# Minibinder design against a DUF2283 domain-containing protein

The target was a DUF2283 domain-containing protein from Chloroflexota, or possibly one domain of it.

Target sequence: MGKMTQVFYDTEGDVLYLSIGEPRPAVSQELGDDVLLRVDPETGDIVGLTVLNLSSRFGSVQLPQSLPVEMDLRKLA

Starting binder: GSLSREERIRLAVEEVADLKGGKIDVYNNRNLAQVVFKRLLKYGLNPRDYAEIAVFVMKKNGVPVAEERFEDLLKELEKLVKKAQ

Backbone model:
């Protein structure tokens, strides 16, 4: 079975945190465009994604926002 | 009346004293700089003041702080303050 994905939006800091499973220490890799990839430094596994300046990306224009990642999503059983 | 810079720093430090690294990423310079800046924007501090407060948050969370880390935080906060002007 896969891990539950968790999402936390720090509204005061305007940072979105997405975690694969429970949040845990990781090294952040810059992907550009205010996006950080969270990587387990021992295994190299991707453990999360961080988006800085979340609200400012949308402004008053309702256009799709691109993130520099590809995802394979799998429904939990 | 208006608050002195020193009084604004004191209030800012009090406001972030309870930030916990378990919820906020205090290890990444851009992440920490943004969290500190956005939360404390109302105090109108200069980039060095924000960087010193970011260091305070790191120390309170047991994160080692090297001189290079302070300079990196300062650079990020200079960008954030300039962009907000």
């Amino acid at each position: 079975m896969g891990k539950m994905t968790q999402v936390f939006y720090d509204t005061e800091g305007d940072v979105l945190y997405l975690s694969i499973g429970e949040p845990r220490p990781a090294v952040s890799q810059e992907l550009g465009d205010d996006v950080l990839l969270r990587v387990d430094p021992e295994t190299g596994d991707i453990v999360g994604l961080t988006v800085l300046n979340l609200s400012s990306r949308f402004g008053s224009v309702q256009l799709p926002q691109s993130l520099p990642v590809e995802m394979d999503l799998r429904k939990l059983a | 009346g208006s608050l002195s810079r020193e009084e604004r720093i004191r209030l800012a430090v009090e406001e972030v004293a309870d930030l916990k690294g378990g919820k906020i990423d205090v290890y990444n310079n851009r992440n920490l700089a943004q969290v500190v800046f956005k939360r404390l924007l109302k105090y109108g501090l200069n980039p060095r003041d924000y960087a010193e407060i970011a260091v305070f948050v790191m120390k309170k969370n047991g994160v080692p702080v090297a001189e290079e880390r302070f300079e990196d935080l300062l650079k990020e906060l200079e960008k954030l303050v300039k962009k907000a002007q």

All structures and outcomes were computed predictions, unconfirmed by experiment.

## Step 1: K23M+I24V

In the binder's loop, K23 grazed target F8 and Y17, and I24 rested against that tyrosine. Predicted binding after K23M+I24V was greatly reduced, and the starting design remained the running best. The variant had no reliable pose, so its contacts could not explain the loss.

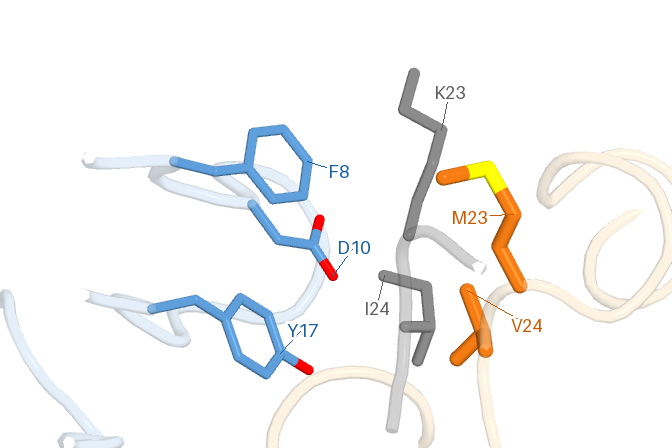
K23M+I24V overlaid on the earlier pose near target F8, D10 and Y17, with old side chains gray, new ones orange and target residues blue. Throughout, dashed lines are the polar contacts of just the one model drawn; some don't hold up in repeat predictions, and the text doesn't count them.

## Step 2: K23I+N28S

Binder K23 lay at the edge of target F8 and Y17, while N28, also in the loop, leaned on target S28. K23I+N28S rendered the binder less potent in prediction and was dropped. Its placement was uncertain, and either mutation could have been responsible.

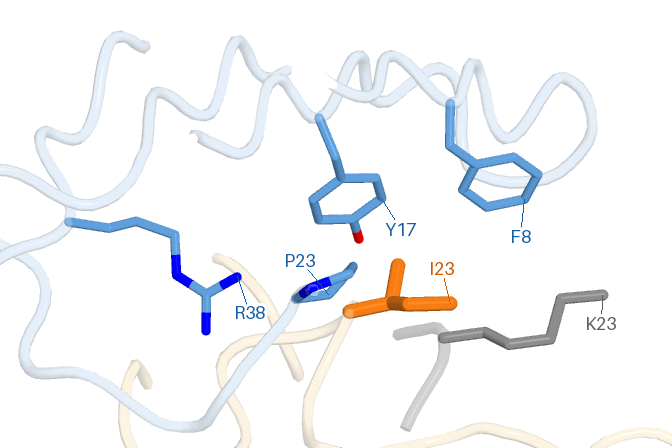
K23I beside target F8, Y17, P23 and R38.

## Step 3: V35H+K38M

On binder helix 2, V35 brushed target D10, G13, V15 and Y17, and K38 lay against target G13. The change hurt predicted binding and was discarded. No dependable pose emerged; histidine may have crowded the site, or losing a positive charge near acidic target residues may have mattered.

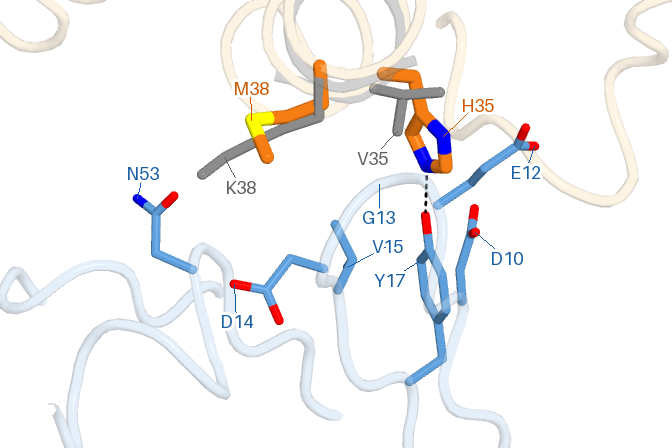
V35H+K38M among target D10, E12, G13, V15 and Y17.

## Step 4: N28S+R30E

Binder N28 contacted target S28, while R30 on helix 2 formed salt bridges with target E30 and D34 and touched target L52. The computed result was a large decrease in binding, leaving the running best unchanged. The pose was unresolved, but both target acids would plausibly repel a glutamate.

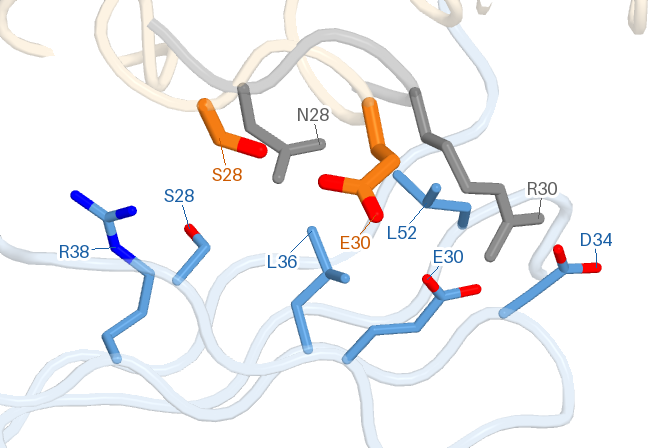
N28S+R30E near target S28, E30, D34 and L52.

## Step 5: N31H+R39Y

On binder helix 2, N31 hydrogen-bonded to target Y17 and touched target L52, while R39 paired with target D10 and E12. Predicted affinity after N31H+R39Y stood above that of the running best, and both mutations were carried forward.

Binder H31 kept the asparagine's contacts and reached target L36. Binder Y39 hydrogen-bonded to target D10 and lay across target D10, E12 and G13. Target E30 exchanged its salt bridge with binder R30 for a hydrogen bond with binder N28. The rings may have helped by covering more surface while retaining polar contacts.

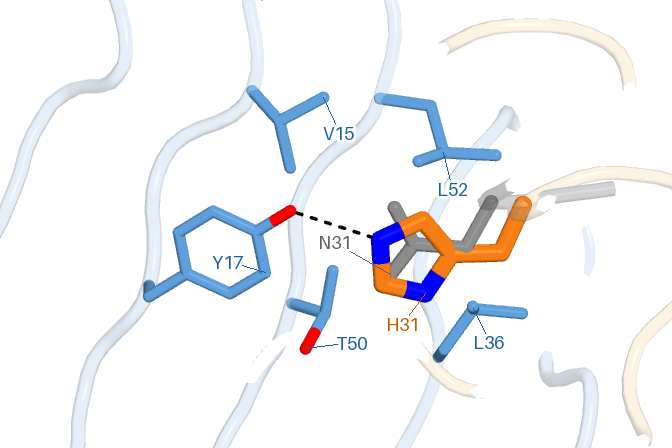
N31H beside target Y17, L36 and L52.

## Step 6: D25S+R30Y

Binder loop residue D25 hydrogen-bonded to target S28 and paired with target R38, while binder R30 still paired with target D34. The variant's modelled grip was far looser than before, and it was set aside. It could not be placed reliably, but removing two complementary charges was a likely cause.

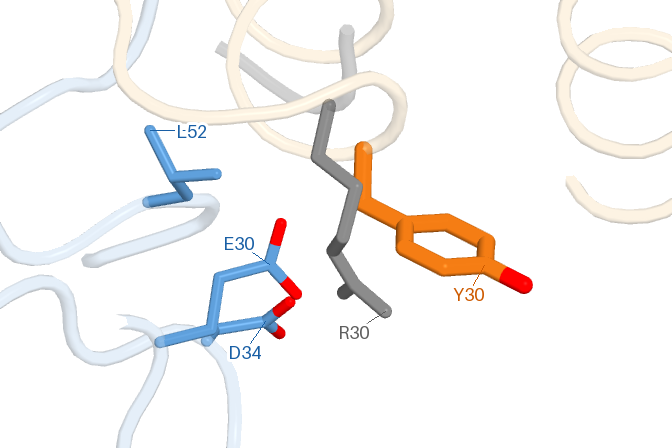
R30Y overlaid on the earlier pose near target E30, D34 and L52.

## Step 7: I24F+R30M

Binder I24 now only skimmed target Y17, and binder R30 held its salt bridge to target D34. Predicted binding after I24F+R30M fell sharply, so neither was kept. No trustworthy pose resulted. Methionine's lack of charge or phenylalanine's bulk in the loop could have accounted for the drop.

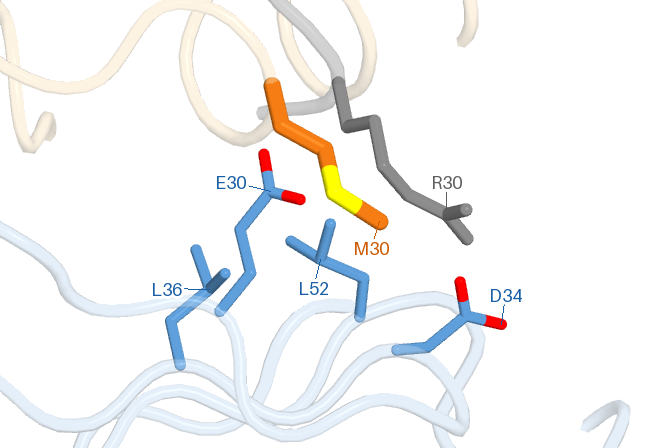
R30M near target E30, D34, L36 and L52.

## Step 8: I24E+H31F

Binder I24 lightly touched target Y17, while binder H31 hydrogen-bonded to it and nestled against target L36 and L52. I24E+H31F made the binder much less potent in prediction and was dropped. Although the pose was uncertain, phenylalanine could not supply that hydrogen bond, and glutamate may have suited the aromatic surface poorly.

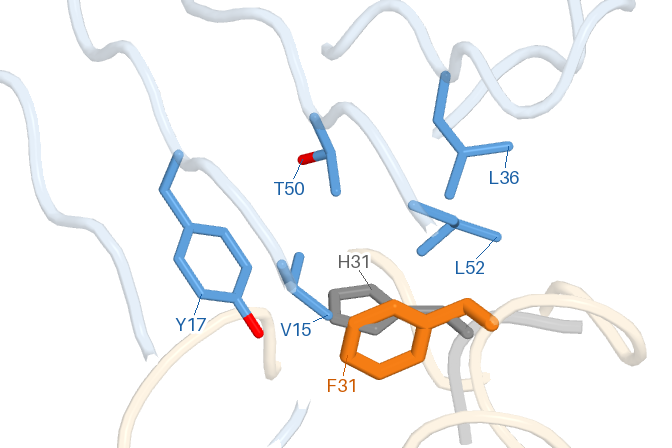
H31F among target V15, Y17, L36 and L52.

## Step 9: G22I+R30Q

In the binder, loop residue G22 just reached target R38, and R30 paired with target D34. The change badly hurt computed binding and was discarded. With no settled pose, the cause remained open: isoleucine may have strained the loop, or neutral glutamine may have been a poor substitute for arginine.

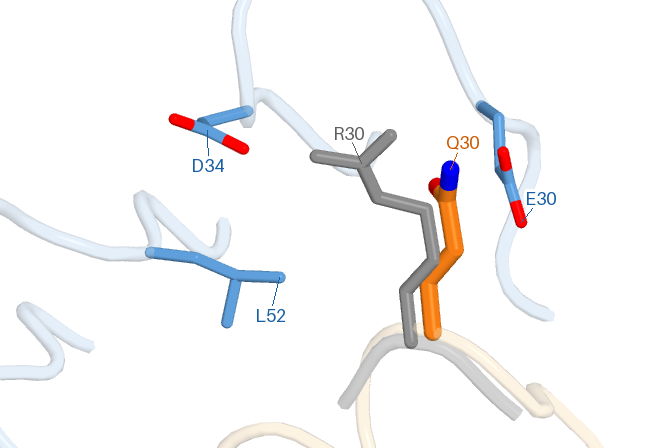
R30Q overlaid on the earlier pose beside target E30, D34 and L52.

## Step 10: E15K+Q34H

E15 on binder helix 1 sat near the like-charged target E12. Binder Q34 on helix 2 hydrogen-bonded to target N53 and the backbone of target G13 and D14, and touched target L52. The prediction was an increase in binding, and the variant became the running best.

Binder K15 formed a salt bridge with target E12. Binder H34 still rested on target L52 and N53 but hydrogen-bonded only to target G13. Turning repulsion into attraction was a plausible explanation, though neither mutation was tested alone.

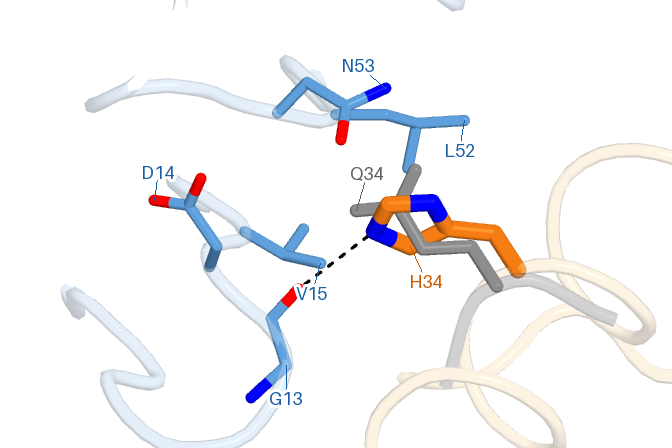
Q34H near target G13, D14, L52 and N53.

## Step 11: H34Y+Y39H

Binder H34 hydrogen-bonded to the target G13 backbone, and binder Y39 covered target D10, E12 and G13. Expected affinity after H34Y+Y39H stood below that of the running best, which was retained.

Binder Y34 reached target V15 and hydrogen-bonded to target N53, while binder H39 kept the bond to target D10. Both positions lost target G13, which may have outweighed the gains.

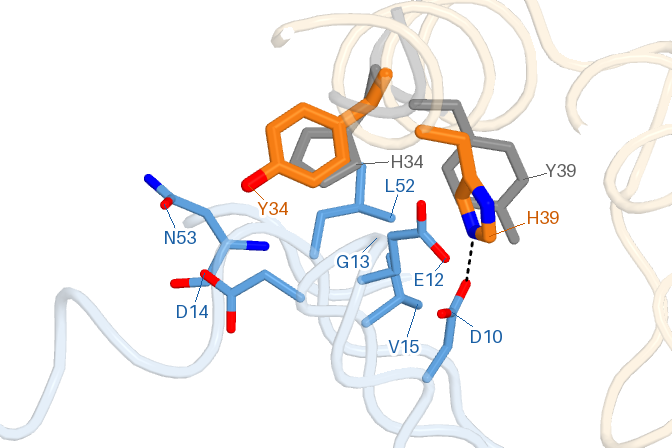
H34Y+Y39H with target D10, E12, G13, V15 and N53.

## Step 12: D25H+Y39F

Binder D25 bonded to both the backbone and side chain of target S28 and paired with target R38; binder Y39 hydrogen-bonded to target D10. The variant's predicted grip was much looser, and it was dropped. Its placement was unreliable, but losing the carboxylate and the hydroxyl probably weakened two polar anchors.

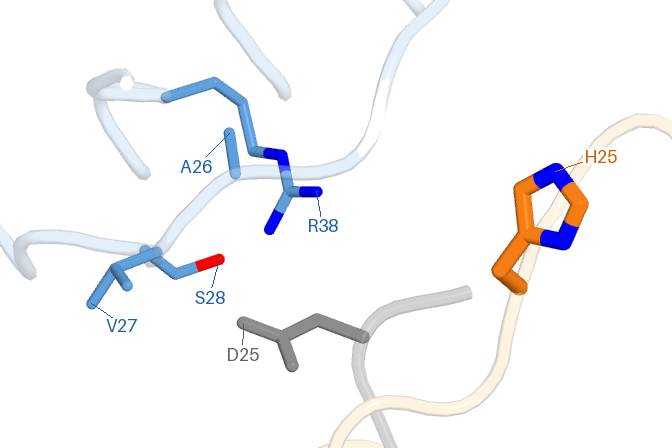
D25H overlaid on the earlier pose near target S28 and R38.

## Step 13: D25E+K38L

Binder D25 engaged target S28 and R38, and binder K38 rested on target G13. Modelled binding after D25E+K38L was greatly reduced, and neither was adopted. No credible pose emerged. Glutamate preserved the charge, so its extra length, the loss of lysine, or both may have been costly.

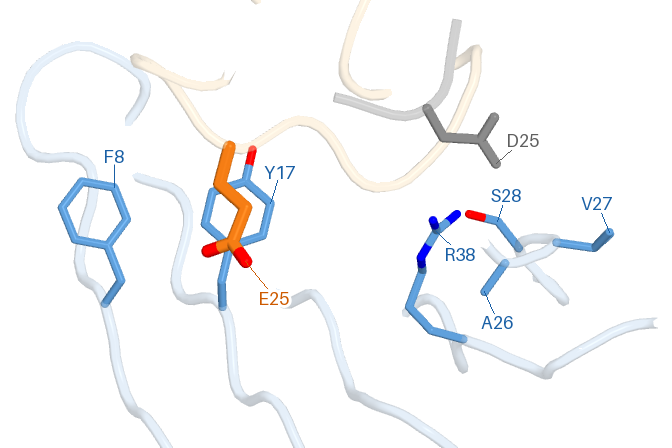
D25E overlaid on the earlier pose beside target A26, V27, S28 and R38.

## Step 14: K23G+Y39R

Binder K23 by now lay against target F8 and Y17, and binder Y39 against target D10, E12 and G13. K23G+Y39R left the binder far less potent in prediction and was discarded.

Binder G23 made only glancing contact with target Y17 and R38. Binder R39 regained salt bridges to target D10 and E12 but lost target G13, suggesting that charge pairing could not make up for lost packing.

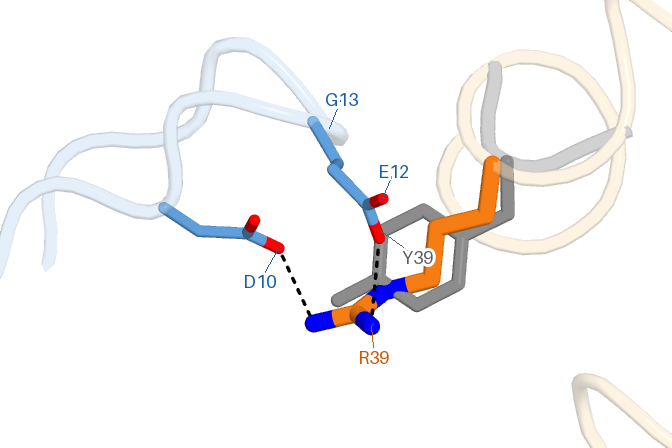
Y39R beside target D10, E12 and G13.

## Step 15: N28Y+Y39R

Binder N28 touched target S28 and hydrogen-bonded to target E30, while binder Y39 spanned target D10, E12 and G13. The change hurt predicted binding and was not kept.

Binder Y28 preserved those loop contacts and added target L36. Binder R39 paired with target D10 but again lost target G13. Two losses sharing Y39R suggested, without isolating it, that tyrosine fitted better.

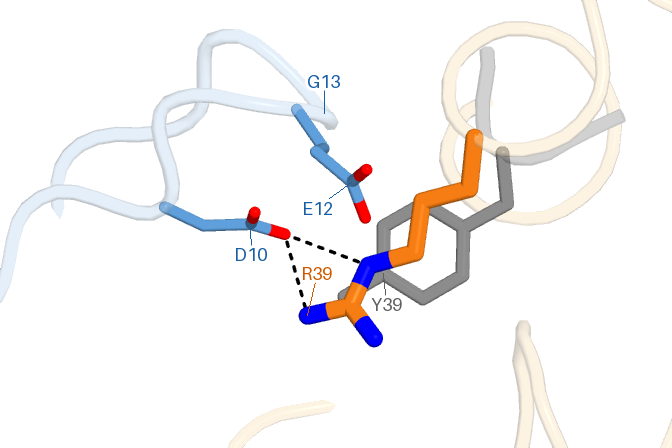
Y39R with target D10, E12 and G13.

## Step 16: K23W+N29A

Binder K23 contacted target F8 and Y17, whereas N29 on binder helix 2 had no consistent target partner. The computed effect was an increase in binding, and both mutations were kept.

Binder W23 extended across target F8, Y17, S19 and P23, and its backbone hydrogen-bonded to target R38, which lost its salt bridge with binder D25. Binder K15 also reached target D10, and binder K42 and Y43 engaged target E12. The broad indole probably covered this surface better, although binder A29, still without steady contact, may have stabilized its helix.

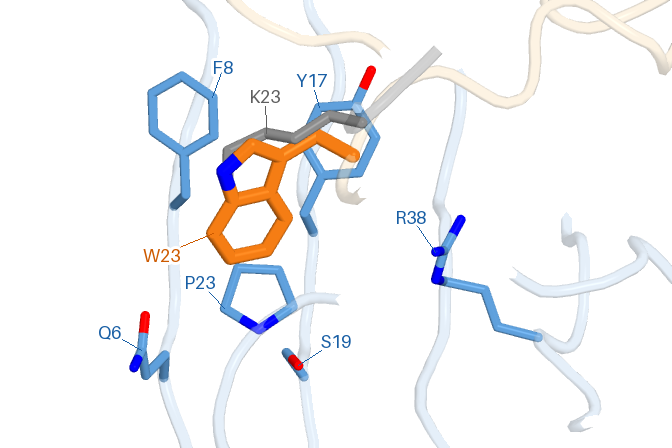
K23W among target F8, Y17, S19, P23 and R38.

## E15K+K23W+N29A+N31H+Q34H+R39Y

The step 16 design was the best overall, with a confidently modelled interface and far better predicted binding than the start.

Final binder: GSLSREERIRLAVEKVADLKGGWIDVYNARHLAHVVFKYLLKYGLNPRDYAEIAVFVMKKNGVPVAEERFEDLLKELEKLVKKAQ

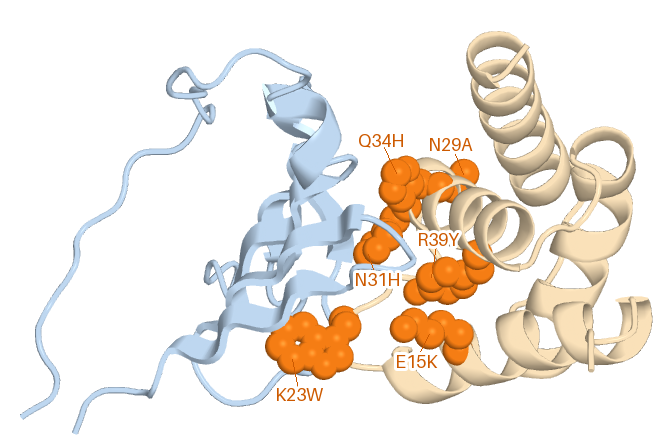
The final complex, with the target pale blue, the binder pale orange and the mutated side chains as orange spheres.

Because mutations came in pairs, preferences at single positions remained inferences. The predictions favored a broad aromatic at binder position 23 over target F8 and Y17. Along helix 2 they favored rings able to hydrogen-bond: H31 for target Y17, H34 for target G13 and Y39 for target D10. Positive side chains suited the acidic patches, with binder K15 facing target D10 and E12, and binder R30 facing target D34. In the binder's loop, short polar D25 and N28 suited target S28 and E30.

The predictions argued against replacing binder I24, D25, N28, R30 or K38, since every variant that did so fared worse. They also disfavored pairs that put glycine or an aliphatic residue at position 23, or gave up Y39, even in exchange for salt bridges.